Substitutions in a minibinder against a bacterial DUF1667 domain-containing protein

The starting design was a 67-residue minibinder whose first strand paired with a strand of the target, a bacterial DUF1667 domain-containing protein, with helices and loops resting on either side. All structures and binding effects here were computed estimates that would need experiments to confirm them.

Target sequence: MKILTCIVCPVGCKIKIDEDGNIQGARCDRGVGFVKRELLSSERILTTTVKIEGGIVRVIPVKSSRPVSKNKLRDIVKRISNISVPAPINRGDVVYEDNDVKLVATRSVPEREDV

Starting binder sequence: SDYKEVINFLSQFGLDADEPNSVFVFGDKEYTISELADKLSKDKLDEAKKKIEENDDPAEAFLEVLE

Predicted starting complex, target first:
């Protein structure tokens, strides 16, 4: 049996999934839909961090602009682990793109003054 | 603890409640929003925030408190 916290609303229902795939504890249809997508989808929105040079912080959080196949996530993260991008970067800017993924910034990182 | 506070904090890293199939990936570890919400009590969230202040790397801070 797996237990998931529904994140769709502030209630935070604990939703139980038995070995047969039966769903219990959902208080609304959005919670049932959430669990089904979480468990059954072969694609994910990838979120991760990318190194940033000259910013007020050392990394910038990014997310994929479109869902990515689950079996590509580790390869994508491995490819970007060695890159660094220059500050400043604005929320929504494309930080990295290849044939598999387009990563956009989820927040702005201004340039540090003493760079 | 404060589920809403955890979700709001995670949204700063692109983990949005309206994107239920979002995953956070660092190294060879991946976490769903639901898994992070289960693992991050108020105390662990506060610990993660402190580690981010010390290290500037929110992904590493999360990994350290999730162990």

Binder residues Asn21, Val23 and Val25 made backbone hydrogen bonds with target Ile45 and Thr47. Binder Tyr3 lay against the target loop around Ile7, and binder Asp38 formed a salt bridge with target Lys14.

The first design put phenylalanine in place of Leu15, a loop residue that rested on target Thr47. This variant was expected to bind more tightly than the start and became the best design so far. The ring reached Thr49 and Pro61 as well as Thr47, probably covering nonpolar surface beyond leucine's reach. Binder Gly14 and Asp16 also gained contacts, with target Thr106 and Lys63.

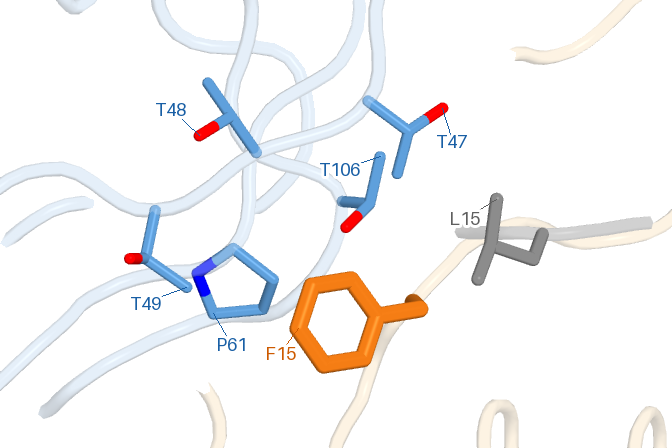
Phenylalanine (new, orange) in place of Leu15 (old, gray), with target Thr47, Thr49 and Pro61 in blue. The close-ups each come from a single predicted structure, whose polar contacts are dashed; the description keeps to bonds found in a majority of the models.

The next design had arginine in place of Glu30, serine in place of Thr32, asparagine in place of Ala37 and glutamate in place of Asp57. Ala37 had sat against target Thr5, while the others grazed Leu73, Glu38 and Val59, respectively. The combination tended to worsen predicted binding and was dropped. Glu57 formed a salt bridge with target Arg58, but Asn37 hardly met Thr5, and binder Asn55 and Asp56 lost contacts. No single substitution could be blamed.

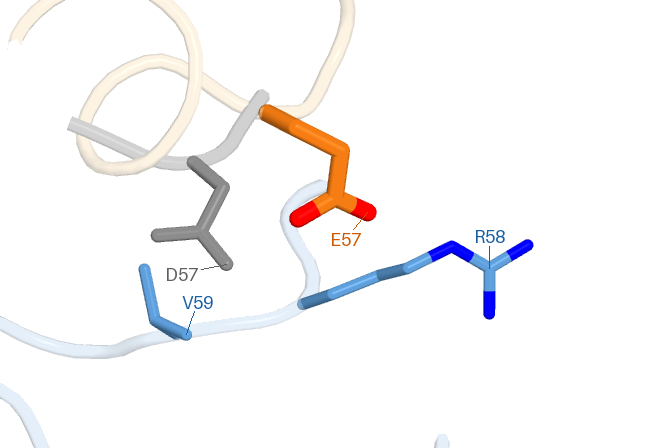
Glutamate in place of Asp57, with target Arg58 and Val59.

Tyrosine went in place of Phe13, a first-helix residue that only brushed target Pro61 and Arg107. With tyrosine there, predicted affinity held steady, and Phe13 stayed. The contacts at this position remained faint, so the added hydroxyl apparently found no partner.

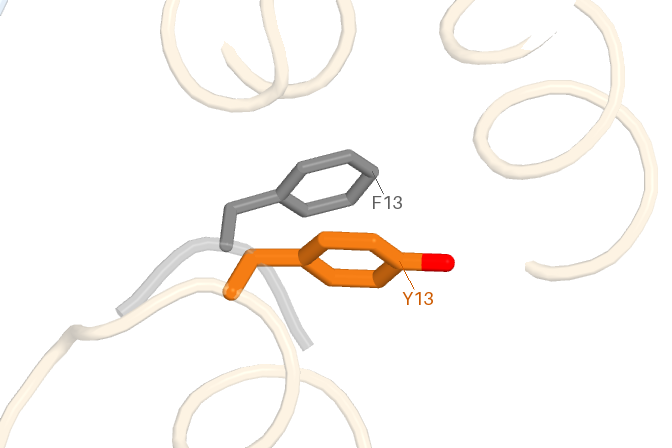
Tyrosine in place of Phe13, with no target residue near enough to be drawn.

Phenylalanine was then tried in place of Glu30, on the second strand, which made only slight contact with target Leu73. The variant was expected to bind more tightly than the best design so far, and replaced it. The ring lay against Leu73, Arg74 and Val77 on a target helix. That largely nonpolar patch probably suited an aromatic ring better than a carboxylate, which is costly to remove from water.

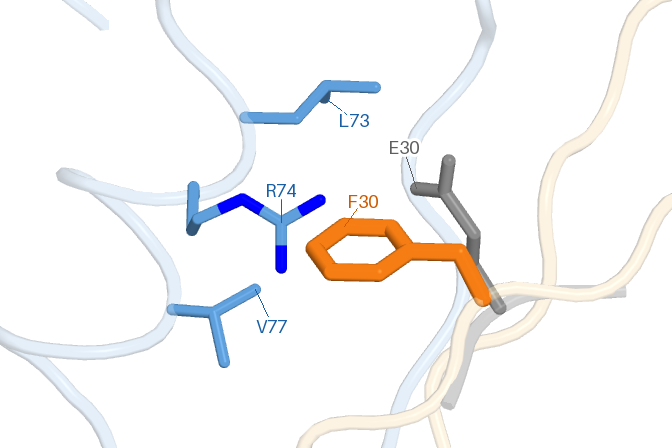
Phenylalanine in place of Glu30, with target Leu73, Arg74 and Val77.

Another design combined leucine in place of Ile33, which touched target Ile7, with isoleucine in place of Pro58, which touched target Val59. The pair tended to improve predicted binding, and both were carried forward. Leu33 had no lasting target contact, whereas Ile58 settled against Thr49 and binder Asp57 met target Arg58. Better nonpolar packing at position 58 was a plausible cause, though neither substitution was tested alone.

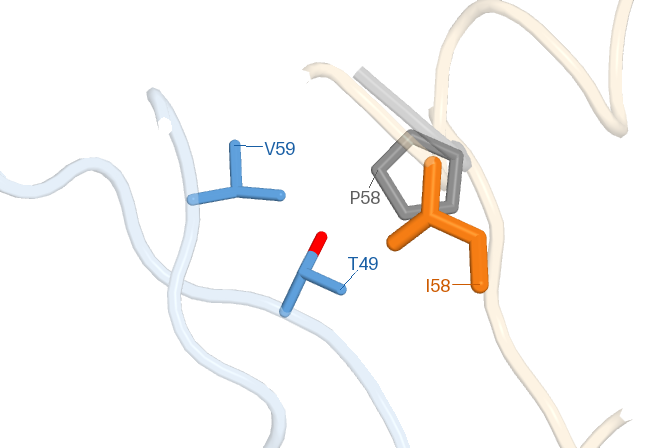
Isoleucine in place of Pro58, with target Thr49 and Val59.

Isoleucine went in place of Val23, a residue of the pairing strand whose side chain lay on target Arg44 and Leu46. Computed affinity stayed about level, and the substitution was not kept. Ile23 preserved the backbone bonds and also reached Leu73, so the site seemed to have room for an extra carbon without rewarding it.

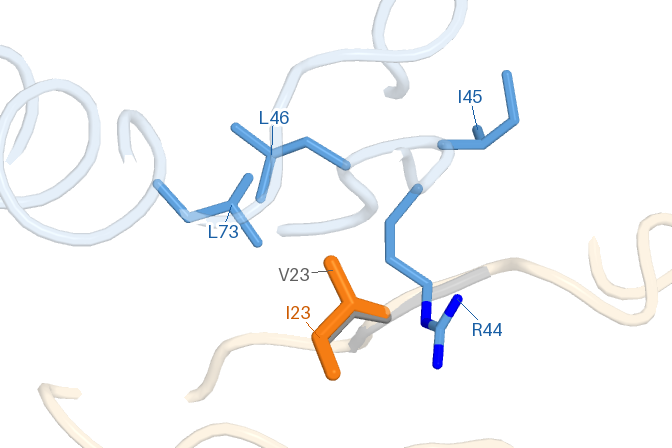
Isoleucine in place of Val23, with target Arg44, Ile45, Leu46 and Leu73.

The following design had leucine in place of Phe15, lysine in place of Glu19, histidine in place of Phe30 and isoleucine in place of Thr32. Phe15 had covered target Thr47, Thr49 and Pro61, and Phe30 had covered Leu73 and Val77. Glu19 had touched Ile45, and Thr32 had skimmed Glu38. This variant was expected to bind far more weakly than the best design so far and was discarded. Leu15 kept only Thr47, Lys19 scarcely reached Ile45, and His30 and Ile32 held no stable contact. Losing both phenylalanines, each helpful when introduced alone, probably explained much of the fall.

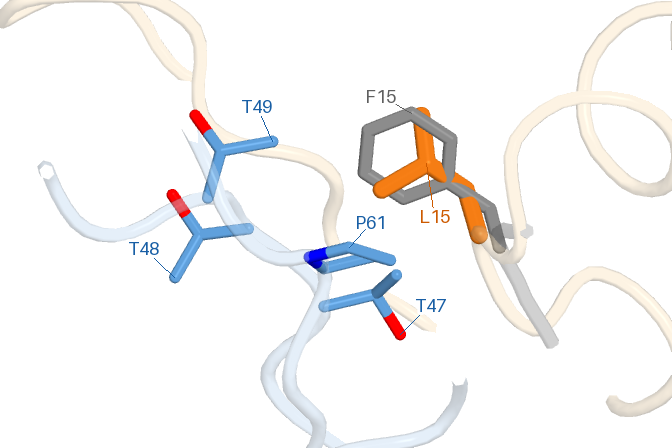
Leucine in place of Phe15, with target Thr47, Thr49 and Pro61.

Isoleucine in place of Val23 returned alongside asparagine in place of Val25, leucine in place of Lys51 and serine in place of Glu67. Val23 had rested on target Arg44 and Leu46, and Val25 on Leu46 and Val77 with backbone bonds to Thr47 and Thr48. Lys51 and Glu67 had no regular target contact. The set tended to improve predicted binding and became the best design so far.

Asn25 kept the pairing with Thr47, hydrogen-bonded to Thr48 and lay against Thr48 and Val77. Ile23 again reached Leu73, and binder Asn21 gained hydrogen bonds to target Glu43 and Arg44. Since Ile23 alone had changed little, and Leu51 and Ser67 stayed clear of the target, an amide suited to the threonine's hydroxyl was a likely but unproven explanation.

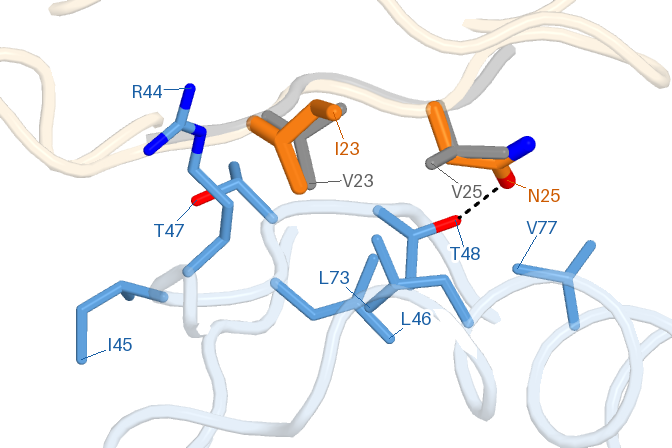
Isoleucine in place of Val23 and asparagine in place of Val25, with target Leu46, Thr47, Thr48, Leu73 and Val77.

Isoleucine was placed at the loop position of Glu19, which by then only grazed target Ile45. With this substitution, modelled affinity held steady, so Glu19 remained. Ile19 did lie against Ile45, but the contact was perhaps too peripheral to matter.

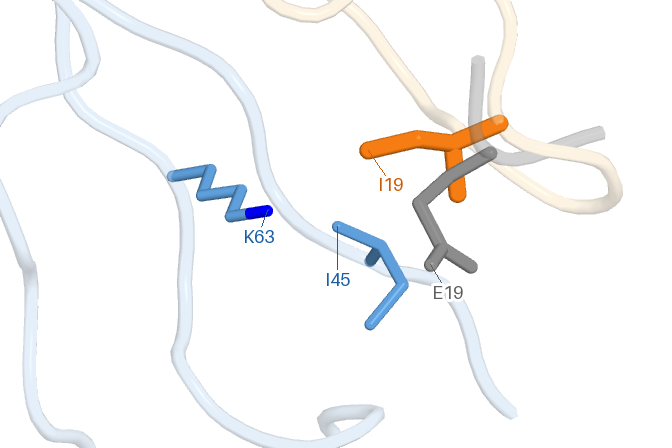
Isoleucine in place of Glu19, with target Ile45 and Lys63.

Serine went in place of Asn55, a third-helix residue hydrogen-bonded to target Arg58. The variant was expected to bind about as tightly as the best design so far and was not adopted. Ser55 lost the bond, while binder Asp56 and Asp57 gained contacts with target Arg58 and Val59, which may have compensated.

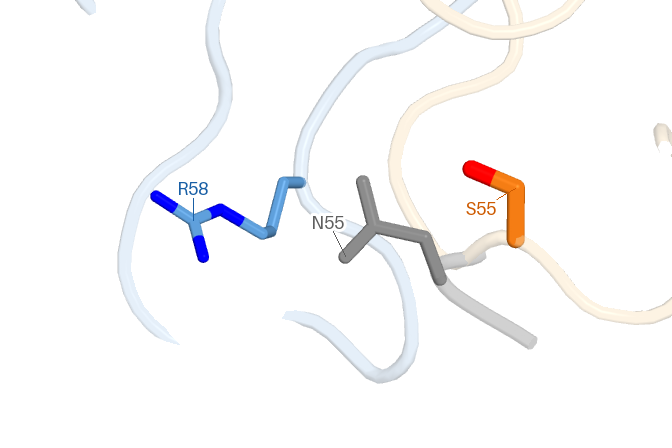
Serine in place of Asn55, with target Arg58.

The next design paired lysine in place of Glu53, which stood clear of the target, with glycine in place of Asp56, which touched target Val57 and shared a backbone hydrogen bond with Arg58. Together they tended to worsen predicted binding and were set aside. Lys53 found no partner, Gly56 lost the bond, and binder Asp57 and Ala59 lost contacts too. Glycine's flexibility may have loosened this loop, although the lysine could have contributed.

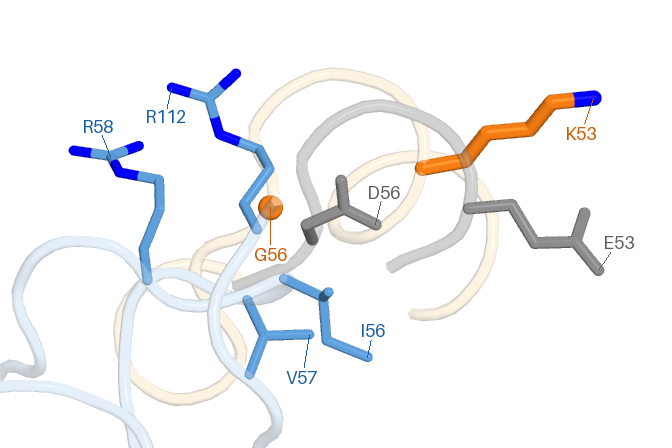
Glycine in place of Asp56 and lysine in place of Glu53, with target Val57 and Arg58.

Glycine in place of Asp56 was also combined with glutamate in place of Phe30. Asp56 had held target Val57 and Arg58, and Phe30 had covered Leu73, Arg74 and Val77. With both substitutions, predicted affinity fell, and neither was kept. Gly56 only skimmed its neighbours, and Glu30 hardly met Arg74 despite their opposite charges. This fitted the earlier preference for a ring at position 30.

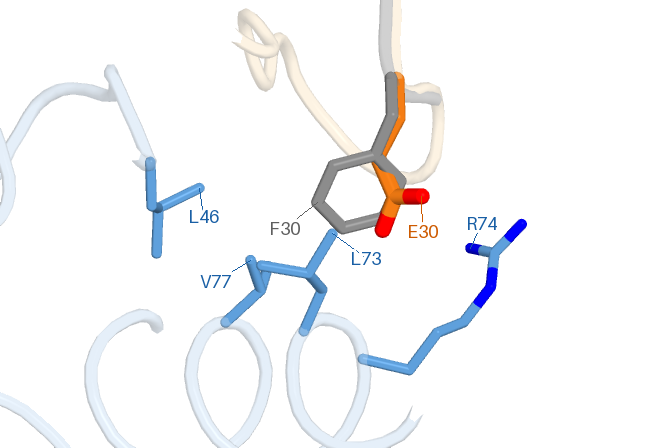
Glutamate in place of Phe30, with target Leu73, Arg74 and Val77.

Glutamate in place of Phe30, the residue covering that same helix patch, was next joined by lysine in place of Ser34, which sat against target Leu4 and Thr5 and hydrogen-bonded to the Thr5 backbone. This variant was expected to bind more weakly than the best design so far and was dropped. Glu30 only brushed Leu73, Lys34 had no lasting contact, and the salt bridge from binder Asp38 to target Lys14 disappeared. Lysine may have been too long for the serine's site, but losing Phe30 could itself have explained the decline.

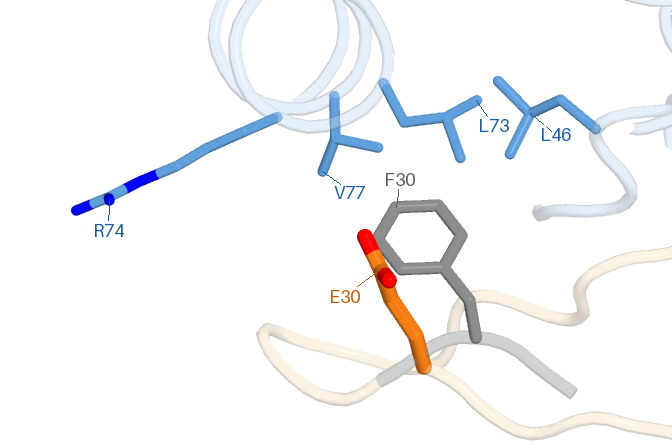
Glutamate in place of Phe30, with target Leu46, Leu73, Arg74 and Val77.

Aspartate went in place of Glu19, the loop residue grazing target Ile45. It tended to leave predicted binding alone and was not carried forward. Asp19 rested on Ile45 as isoleucine had, suggesting that this position cared little whether its side chain was acidic or nonpolar.

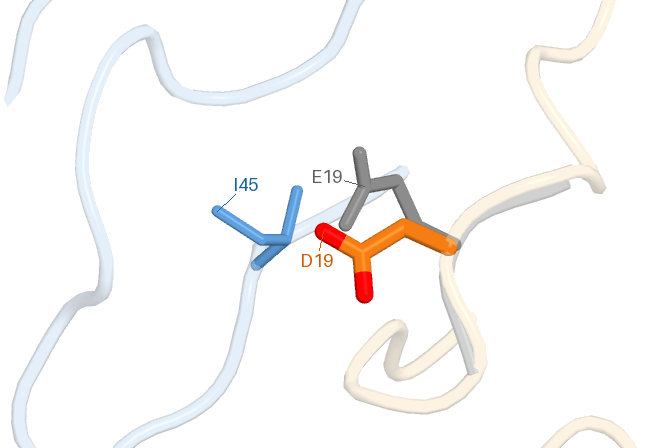
Aspartate in place of Glu19, with target Ile45.

Phenylalanine was tried in place of Asp28, a loop residue whose backbone hydrogen-bonded to target Arg74. With the ring there, computed affinity was about unchanged, and Asp28 stayed. Phe28 lay on Val77 and Lys78 but gave up the bond, possibly an even trade.

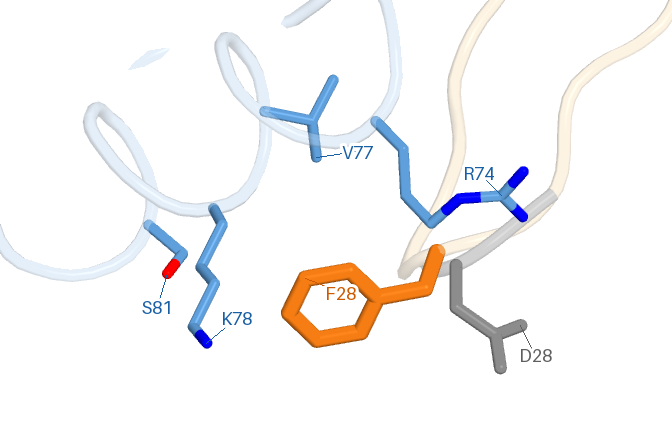
Phenylalanine in place of Asp28, with target Arg74, Val77 and Lys78.

Glutamate went in place of Asp56, which touched target Val57 and paired with the Arg58 backbone. The variant was expected to bind about as tightly as the best design so far, which stood. Glu56 preserved both interactions and added a salt bridge to target Arg112, perhaps too exposed to water to contribute much.

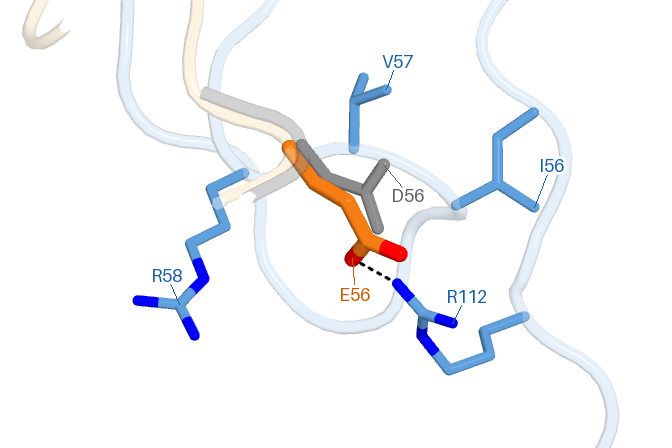
Glutamate in place of Asp56, with target Val57, Arg58 and Arg112.

The best design overall carried Phe15, Ile23, Asn25, Phe30, Leu33, Leu51, Ile58 and Ser67. It was predicted to bind far better than the start, with a confidently modelled interface.

Final binder sequence: SDYKEVINFLSQFGFDADEPNSIFNFGDKFYTLSELADKLSKDKLDEAKKLIEENDDIAEAFLEVLS

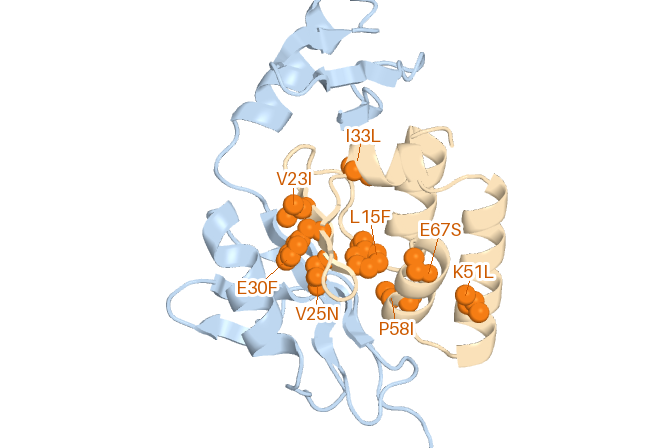
The final complex, with the target pale blue, the binder pale orange and the side chains that differ from the start as orange spheres.

For this target, the predictions favored a binder strand paired with target Ile45 and Thr47, plus two aromatic rings: binder Phe15 over Thr47, Thr49 and Pro61, and binder Phe30 over Leu73, Arg74 and Val77. Either valine or isoleucine served at binder position 23. With less certainty, they favored asparagine at 25 beside target Thr48, isoleucine at 58 against Thr49, a small hydrogen-bonding residue at 34, and aspartate or glutamate at 56 keeping the backbone bond to target Arg58. They argued against leucine at 15, charged or polar residues at 30 and, tentatively, glycine at 56. Extra contacts at positions 19, 28 and 56, even a salt bridge, brought no clear predicted gain.